A tryptophan sits in a loop of this single-stranded DNA-binding protein from Chloroflexota, at one end of a largely hydrophobic surface bordered by a β-strand. That surface was the site for a 64-residue minibinder. All the structures here were computed, and every change in binding is a prediction rather than a measurement.

Target sequence: MLLAGQQISIGLIKQMSAKRAGGFNTMGTIISINITGFVGSDPQVRTVQTNNGDKQVASFSVAVNRTNGGGQKQTLWVRVNCWGNLAKVAEQYVKRGSLIQATTEWLRPSAWVDQSGSPQASIDIDANRLILLDRTDKDQDNGDSEQTSEEEQIPF

Starting binder: MEIYLMHNGKLVYFEQDEDGNFIAYEGTAADPEDFDFSSAKKKKYTIVEFVLILEKFFEKIKKQ

A model of the two together, with the target as the first chain:
Amino acid sequence: MLLAGQQISIGLIKQMSAKRAGGFNTMGTIISINITGFVGSDPQVRTVQTNNGDKQVASFSVAVNRTNGGGQKQTLWVRVNCWGNLAKVAEQYVKRGSLIQATTEWLRPSAWVDQSGSPQASIDIDANRLILLDRTDKDQDNGDSEQTSEEEQIPF
Amino acid sequence: MEIYLMHNGKLVYFEQDEDGNFIAYEGTAADPEDFDFSSAKKKKYTIVEFVLILEKFFEKIKKQ
């Protein structure tokens, strides 16, 4: 039996190999990125004119890392941009405090030193998938979400 | 946050530890299924170091 950490890593690699077409795949390059975190503010929605016509975009920021130790000054902020149909989903369902997972095949990272001399970093992405992970009443299936009351609690 | 990058036979996998730092597993493999995590070189990076590594990587790929 493999160690739990090794087992998870092996499974993730097999999943990435199976998702090769879903990642960024050019001549021996694979890029697969998963971001999970809490949304810092309601999405800003706007229409952007492109060469192929107008496109809707919804943008919000996600705090991705843990900040322990009271002072927490090194938060990694990820700006998530959702285009087209995904922008409509973000506008309707994403709010400050939402727990989300986003996937992407490309990052626009930036690192700098701010005016106070502190090192800073940020990441900007265009999401190709957005998943809402919080379970508070999404209103998608009110009448059908019958949980069996017969299930005994897990002994843990 | 999890990141899997493979380029020219080099593979790097990043995951966050509980302090918010990033653990990199570095190695080579012709196929992702052949990557040996037990022999991979492990390095720990701060958030800023991690972002700088990504910045260099994406600039390199962007030029190709």

The binder's first strand ran alongside target residues T29 to N34, joined to them by backbone hydrogen bonds. Its helix stretched from the target's Q74 and L76, past P109 and L107, to the tryptophan, W106. Each mutant was made from the best design so far and compared with it. All mutations were in the binder.

## Mutant 1: F58N

In the binder's helix, F58 rested against the target's I31, W106 and L107. Changing it to asparagine was predicted to be harmful, and the complex could not be modelled reliably. A small polar amide was probably a poor substitute for a ring among hydrophobic neighbours.

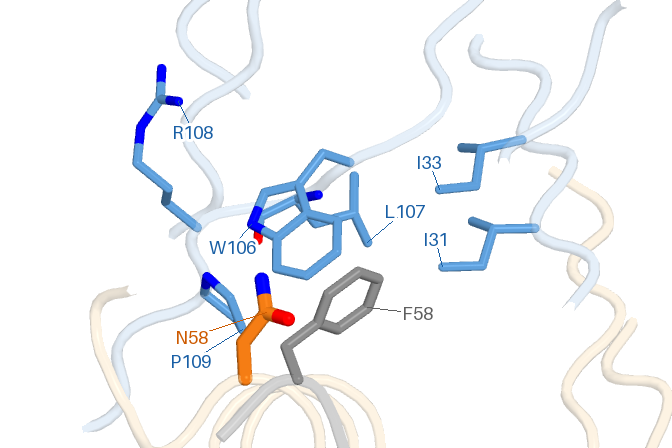
F58N overlaid on the earlier pose near target I31, W106 and L107, with the old side chain gray, the new one orange and target residues blue. Only one of the repeated predictions is pictured each time, with dashes for its possible hydrogen bonds; the description keeps to bonds found in a majority of the models.

## Mutant 2: F37Y and F50L

Loop residue F37 had no regular partner, and helix residue F50 only grazed target L76. The pair came out as harmless in the prediction, but was not kept. Y37 reached target Q6 while L50 made no lasting contact, suggesting that neither original ring contributed much here.

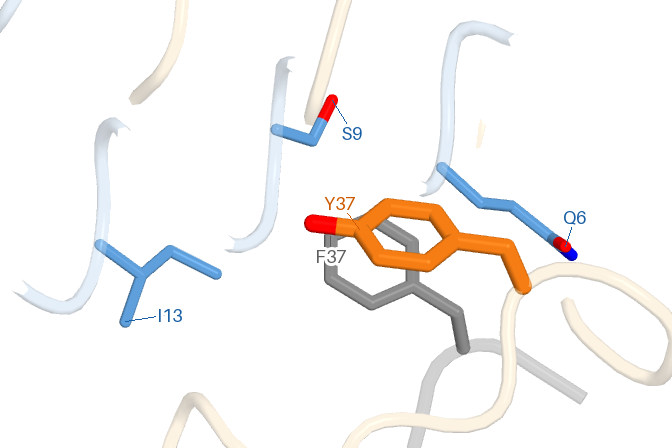
F37Y near target Q6, S9 and I13.

## Mutant 3: L54I

L54, midway along the helix, lay against target L107 and P109. Its isomer was predicted to be harmful. I54 kept both partners, so the contacts offer little explanation. Isoleucine branches closer to the backbone, which may have suited the helix or the available space less well.

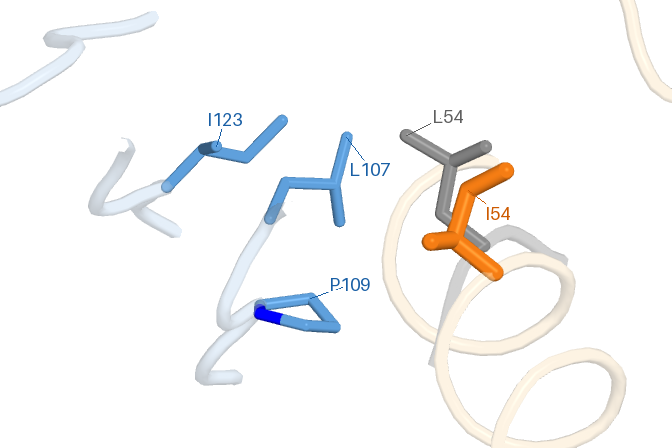
L54I with target L107, P109 and I123.

## Mutant 4: M6L and A30N

M6, in the first strand, touched target I30 and hydrogen-bonded to its backbone; loop residue A30 had no stable contact. Together the mutations were predicted to be helpful, and this became the best design so far. L6 kept the same interactions, N30 found no partner, and binder Q16 and I47 lost their hold on target N65. Nothing there accounts for the gain.

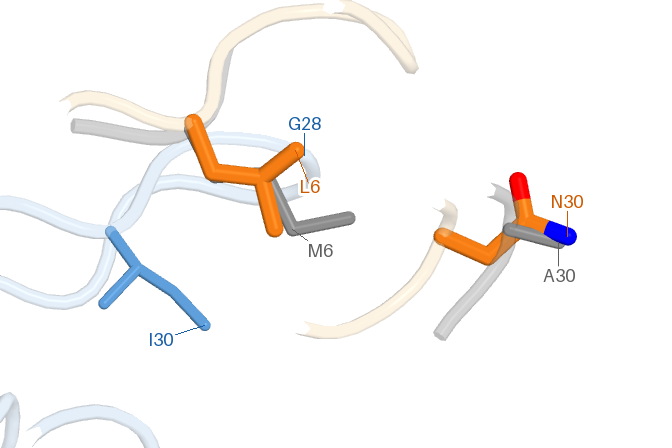
M6L and A30N, with target G28 and I30.

## Mutant 5: I47L and E55H

At the start of the helix, I47 touched target L76, while E55, further along, skimmed P109, S110 and A111. The prediction rated these changes harmless, and they were set aside. L47 added target A121 and H55 still brushed P109, but binder L52 lost A111. Gains and losses may have cancelled.

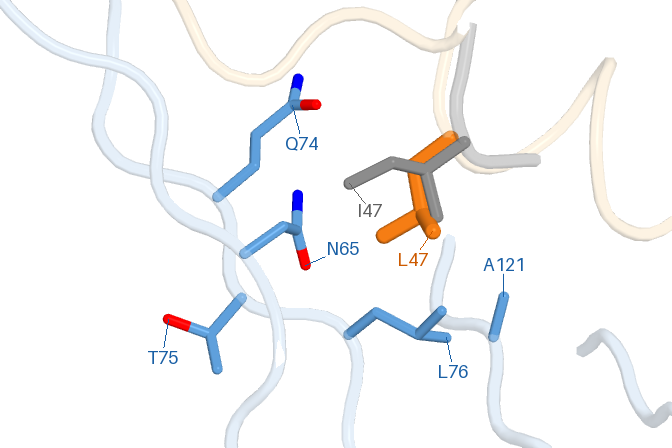
I47L among target Q74, L76 and A121.

## Mutant 6: E18D and L54D

Loop residue E18 just reached target N68, and L54 covered target L107 and P109. Two aspartates were predicted to be very harmful, leaving no trustworthy model of the complex. D54 was the likelier cause, since burying a charge against hydrocarbon is costly.

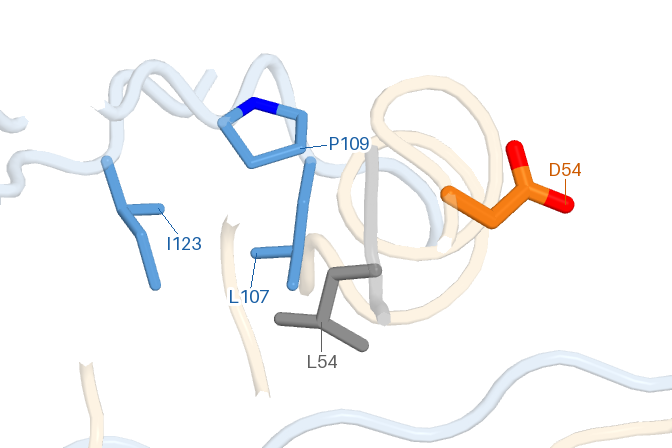
L54D overlaid on the earlier pose, beside target L107, P109 and I123.

## Mutant 7: Y13H and F58D

Y13, in the second strand, had no consistent partner, whereas F58 now touched target I31, W106, L107 and P109. The computed effect was severely harmful, with no dependable binding arrangement. Given mutant 1, the carboxylate at 58 was the main suspect.

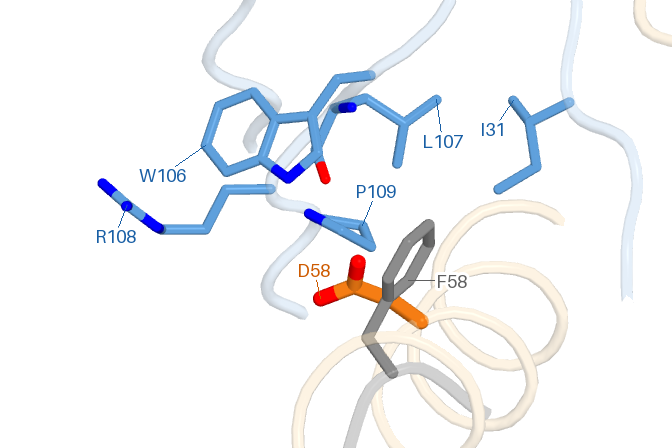
F58D near target I31, W106, L107 and P109.

## Mutant 8: E33D and F58L

This mutant shortened E33, a loop residue without a regular partner, and replaced the ring of F58 in its hydrophobic pocket. It was predicted to be harmful. D33 met target K14, and L58 kept W106, L107 and P109, but both L58 and binder F57 were out of touch with target I31. Leucine may have filled the pocket less completely.

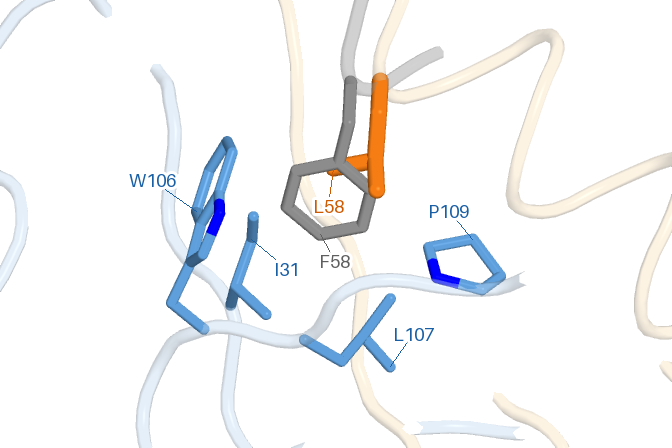
F58L with target I31, W106, L107 and P109.

## Mutant 9: Y4I and F58L

Here the pocket residue F58 became leucine alongside a change to Y4, whose backbone paired with target S32. This combination was predicted to be harmless, though it was not adopted. L58 again missed I31, while I4 kept the backbone bond and reached target I8, L12 and M16. Those hydrophobic contacts may have compensated, or D33 may have caused the previous loss.

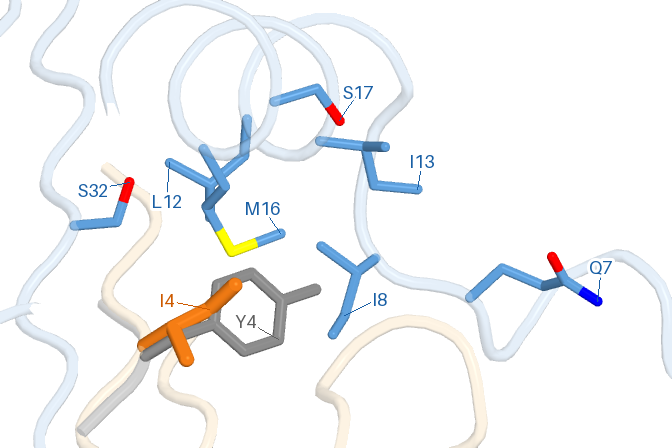
Y4I among target I8, L12, M16 and S32.

## Mutant 10: Q16I

Q16, in the second strand, sat at the fringe of target V64 and N65. Isoleucine was predicted to be helpful and was carried forward. I16 settled against both residues, and binder F50 gained target L76, although binder M1 lost V64. Isoleucine favors strands and probably gave the valine a better hydrophobic partner.

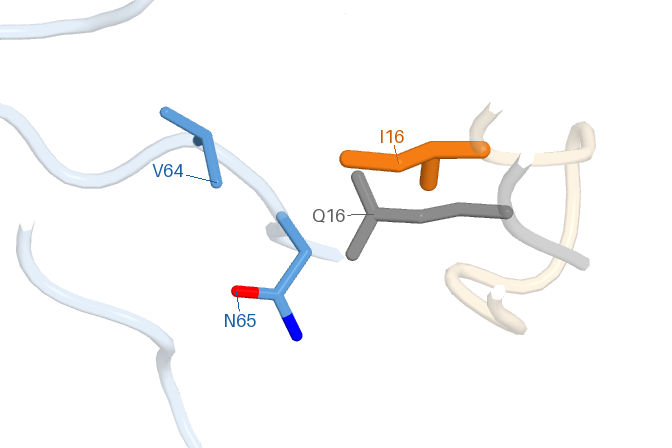
Q16I beside target V64 and N65.

## Mutant 11: N8G and F58M

N8, in the loop after the first strand, shared a backbone hydrogen bond with target G28; F58 contacted target I31, W106 and L107. The predicted result was very harmful. The binder moved, and G8 lost the bond, though M58 kept the old partners and added P109. Two more flexible residues may have loosened the fit.

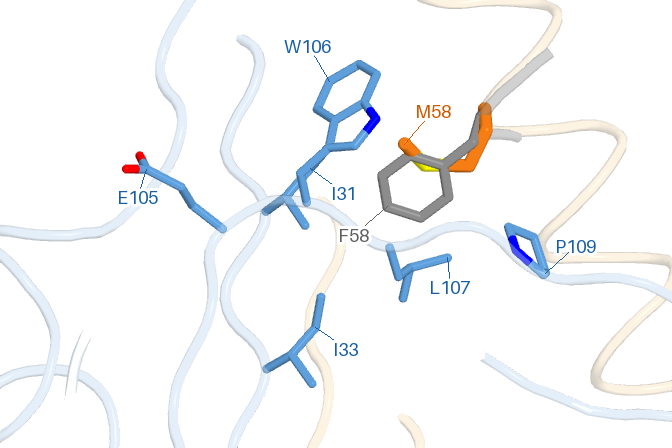
F58M near target I31, W106, L107 and P109.

## Mutant 12: Y4H and N8G

Y4 lay against target K14 and S32, and its backbone bonded to S32 as N8's did to G28. Replacing both was strongly harmful in the prediction. The binder repositioned, H4 retained only the backbone bond, and G8 merely brushed target T26 and G28. The strand was probably weakened in two places.

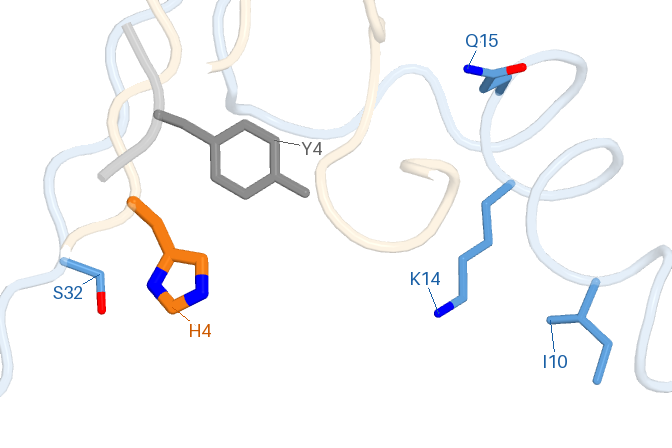
Y4H near target K14 and S32.

## Mutant 13: L54M and F58N

L54 and F58, a helical turn apart, together covered target I31, W106, L107 and P109. This mutant was predicted to be highly harmful. In a displaced complex, M54 kept its partners, while N58 touched W106 and hydrogen-bonded to the backbone of L107. That bond apparently could not make up for the lost hydrophobic surface.

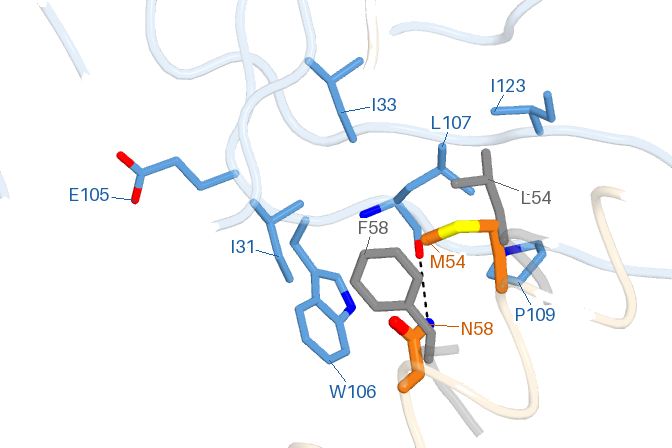
L54M and F58N with target I31, W106, L107 and P109.

## Mutant 14: I47P and I61V

Near opposite ends of the helix, I47 touched target Q74, T75 and L76, and I61 touched target I31 and W106. The prediction found the pair helpful, making it the best design so far. P47 met Q72 and Q74, and V61 met T29 and W106. Binder N21 gained a hydrogen bond to target Q72, F22 reached V64, and L54 reached I123. Proline suits a helix's first turn and may have improved the seating, but neither mutation was tested alone.

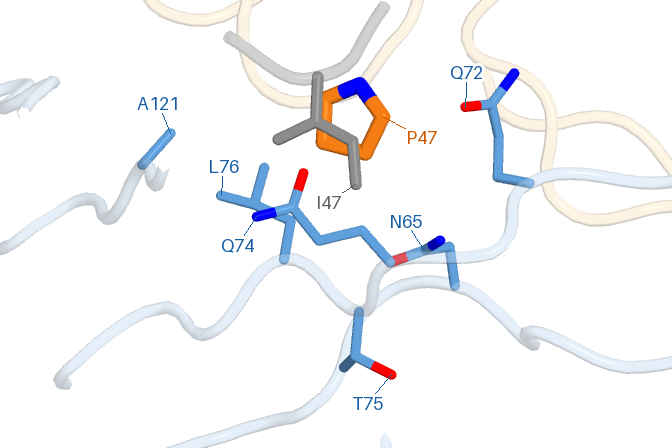
I47P near target Q72, Q74 and L76.

## Mutant 15: F37H and Y45W

F37 had no lasting target contact, and Y45, in the fourth strand, only skimmed target Q72. The changes were predicted to be very harmful. Neither new residue engaged the target, yet the binder shifted, its N21 and P47 losing Q72 and its F22 losing V64. The cause may have been indirect, through the binder's own fold.

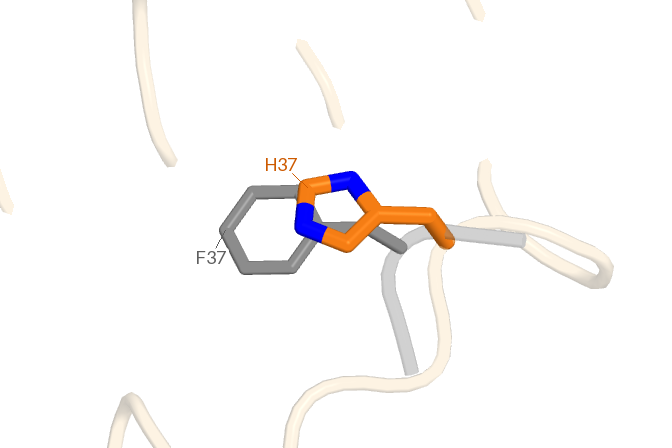
F37H with the old binder overlaid on the new pose, and no target residue close enough to draw.

## Mutant 16: P47T and F58M

P47 sat against target Q72 and Q74, and F58 against I31, W106 and L107. A harmful effect was predicted. T47 hydrogen-bonded to the Q74 backbone and touched L76, and M58 added P109, but the binder moved and lost the bond between its N21 and target Q72. Either substitution could have unsettled the helix.

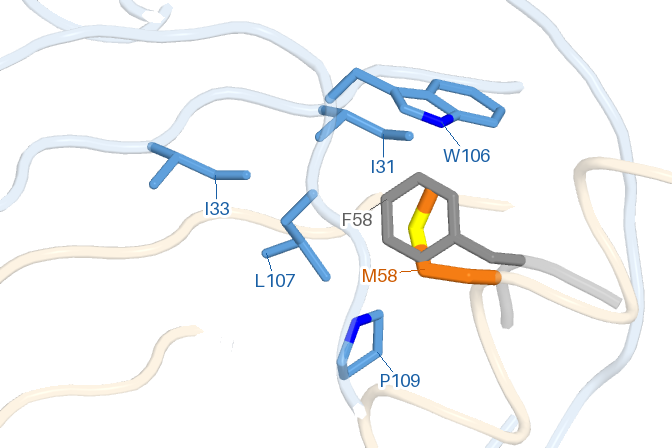
F58M among target I31, W106, L107 and P109.

## Mutant 17: Y4H and T28K

Y4 met target S32 through both backbone and side chain; T28, in the third strand, had no regular partner. The mutant was predicted to be harmful. K28 found no partner either, H4 kept only the backbone bond, and binder L54 lost target I123. Histidine's smaller, more polar ring probably covered the surface less well.

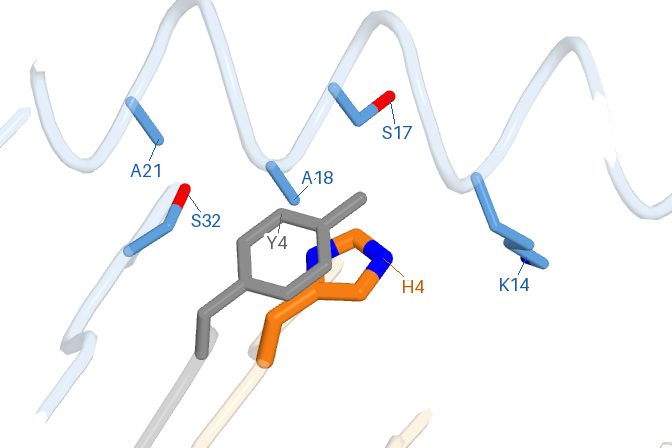
Y4H with target K14, S17 and S32.

## Mutant 18: N8G and F58M

This pair returned on the newer design, where N8 still bonded to target G28 and F58 touched I31, W106 and L107. Again it was predicted to be very harmful. This time G8 kept the bond, so breaking it could not be the whole explanation. M58 retained its pocket partners and added P109, while binder P47 lost target Q72. Added flexibility remained a plausible cause.

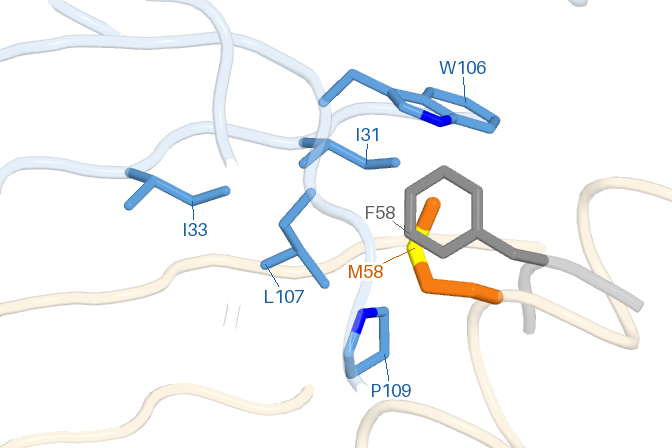
F58M beside target I31, W106, L107 and P109.

## Mutant 19: Y4H and E59D

The change at Y4, the partner of target S32, was combined with one at E59, a helix residue with no consistent target contact. The computed outcome was severely harmful. H4 again kept just its backbone bond, D59 stayed clear of the target, and binder L54 lost target I123. Aspartate, a poor helix former, may have compounded the loss of tyrosine.

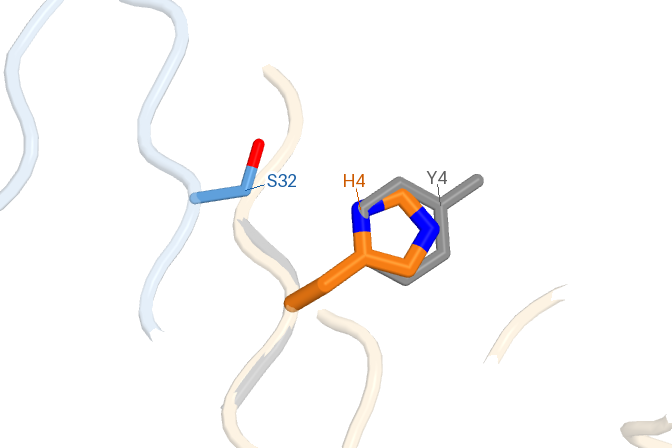
Y4H near target S32, with the old binder overlaid on the new pose.

## What the target wants

The best design overall was mutant 14, carrying M6L, Q16I, A30N, I47P and I61V. It was predicted to bind far better than the starting design, with a confidently modelled interface.

Final binder: MEIYLLHNGKLVYFEIDEDGNFIAYEGTANDPEDFDFSSAKKKKYTPVEFVLILEKFFEKVKKQ

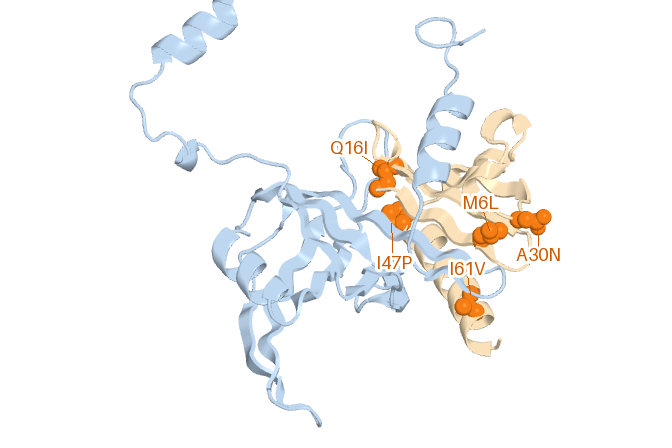
The final complex, with the target pale blue, the binder pale orange and the mutated side chains as orange spheres.

The predictions favored a binder strand paired with the target's G28 to N34 stretch, with hydrophobic side chains at binder positions 3, 5 and 6. Position 4 suited tyrosine and tolerated isoleucine in one pairing; every mutant with histidine there, or glycine at 8, fared worse.

In the helix, they favored leucine at 54 against target L107, P109 and I123, and phenylalanine at 58 against I31, W106 and L107. Polar or charged residues at these positions are the clearest thing to avoid. Even hydrophobic substitutes brought no predicted gain, and methionine at 58 appeared only in poorer designs.

Around that core, the predictions favored isoleucine at binder position 16 beside target V64 and, as a pair, proline at 47 and valine at 61. They also gave reason to leave binder F37 and Y45 in place rather than swap them for histidine and tryptophan, despite how little either touched the target.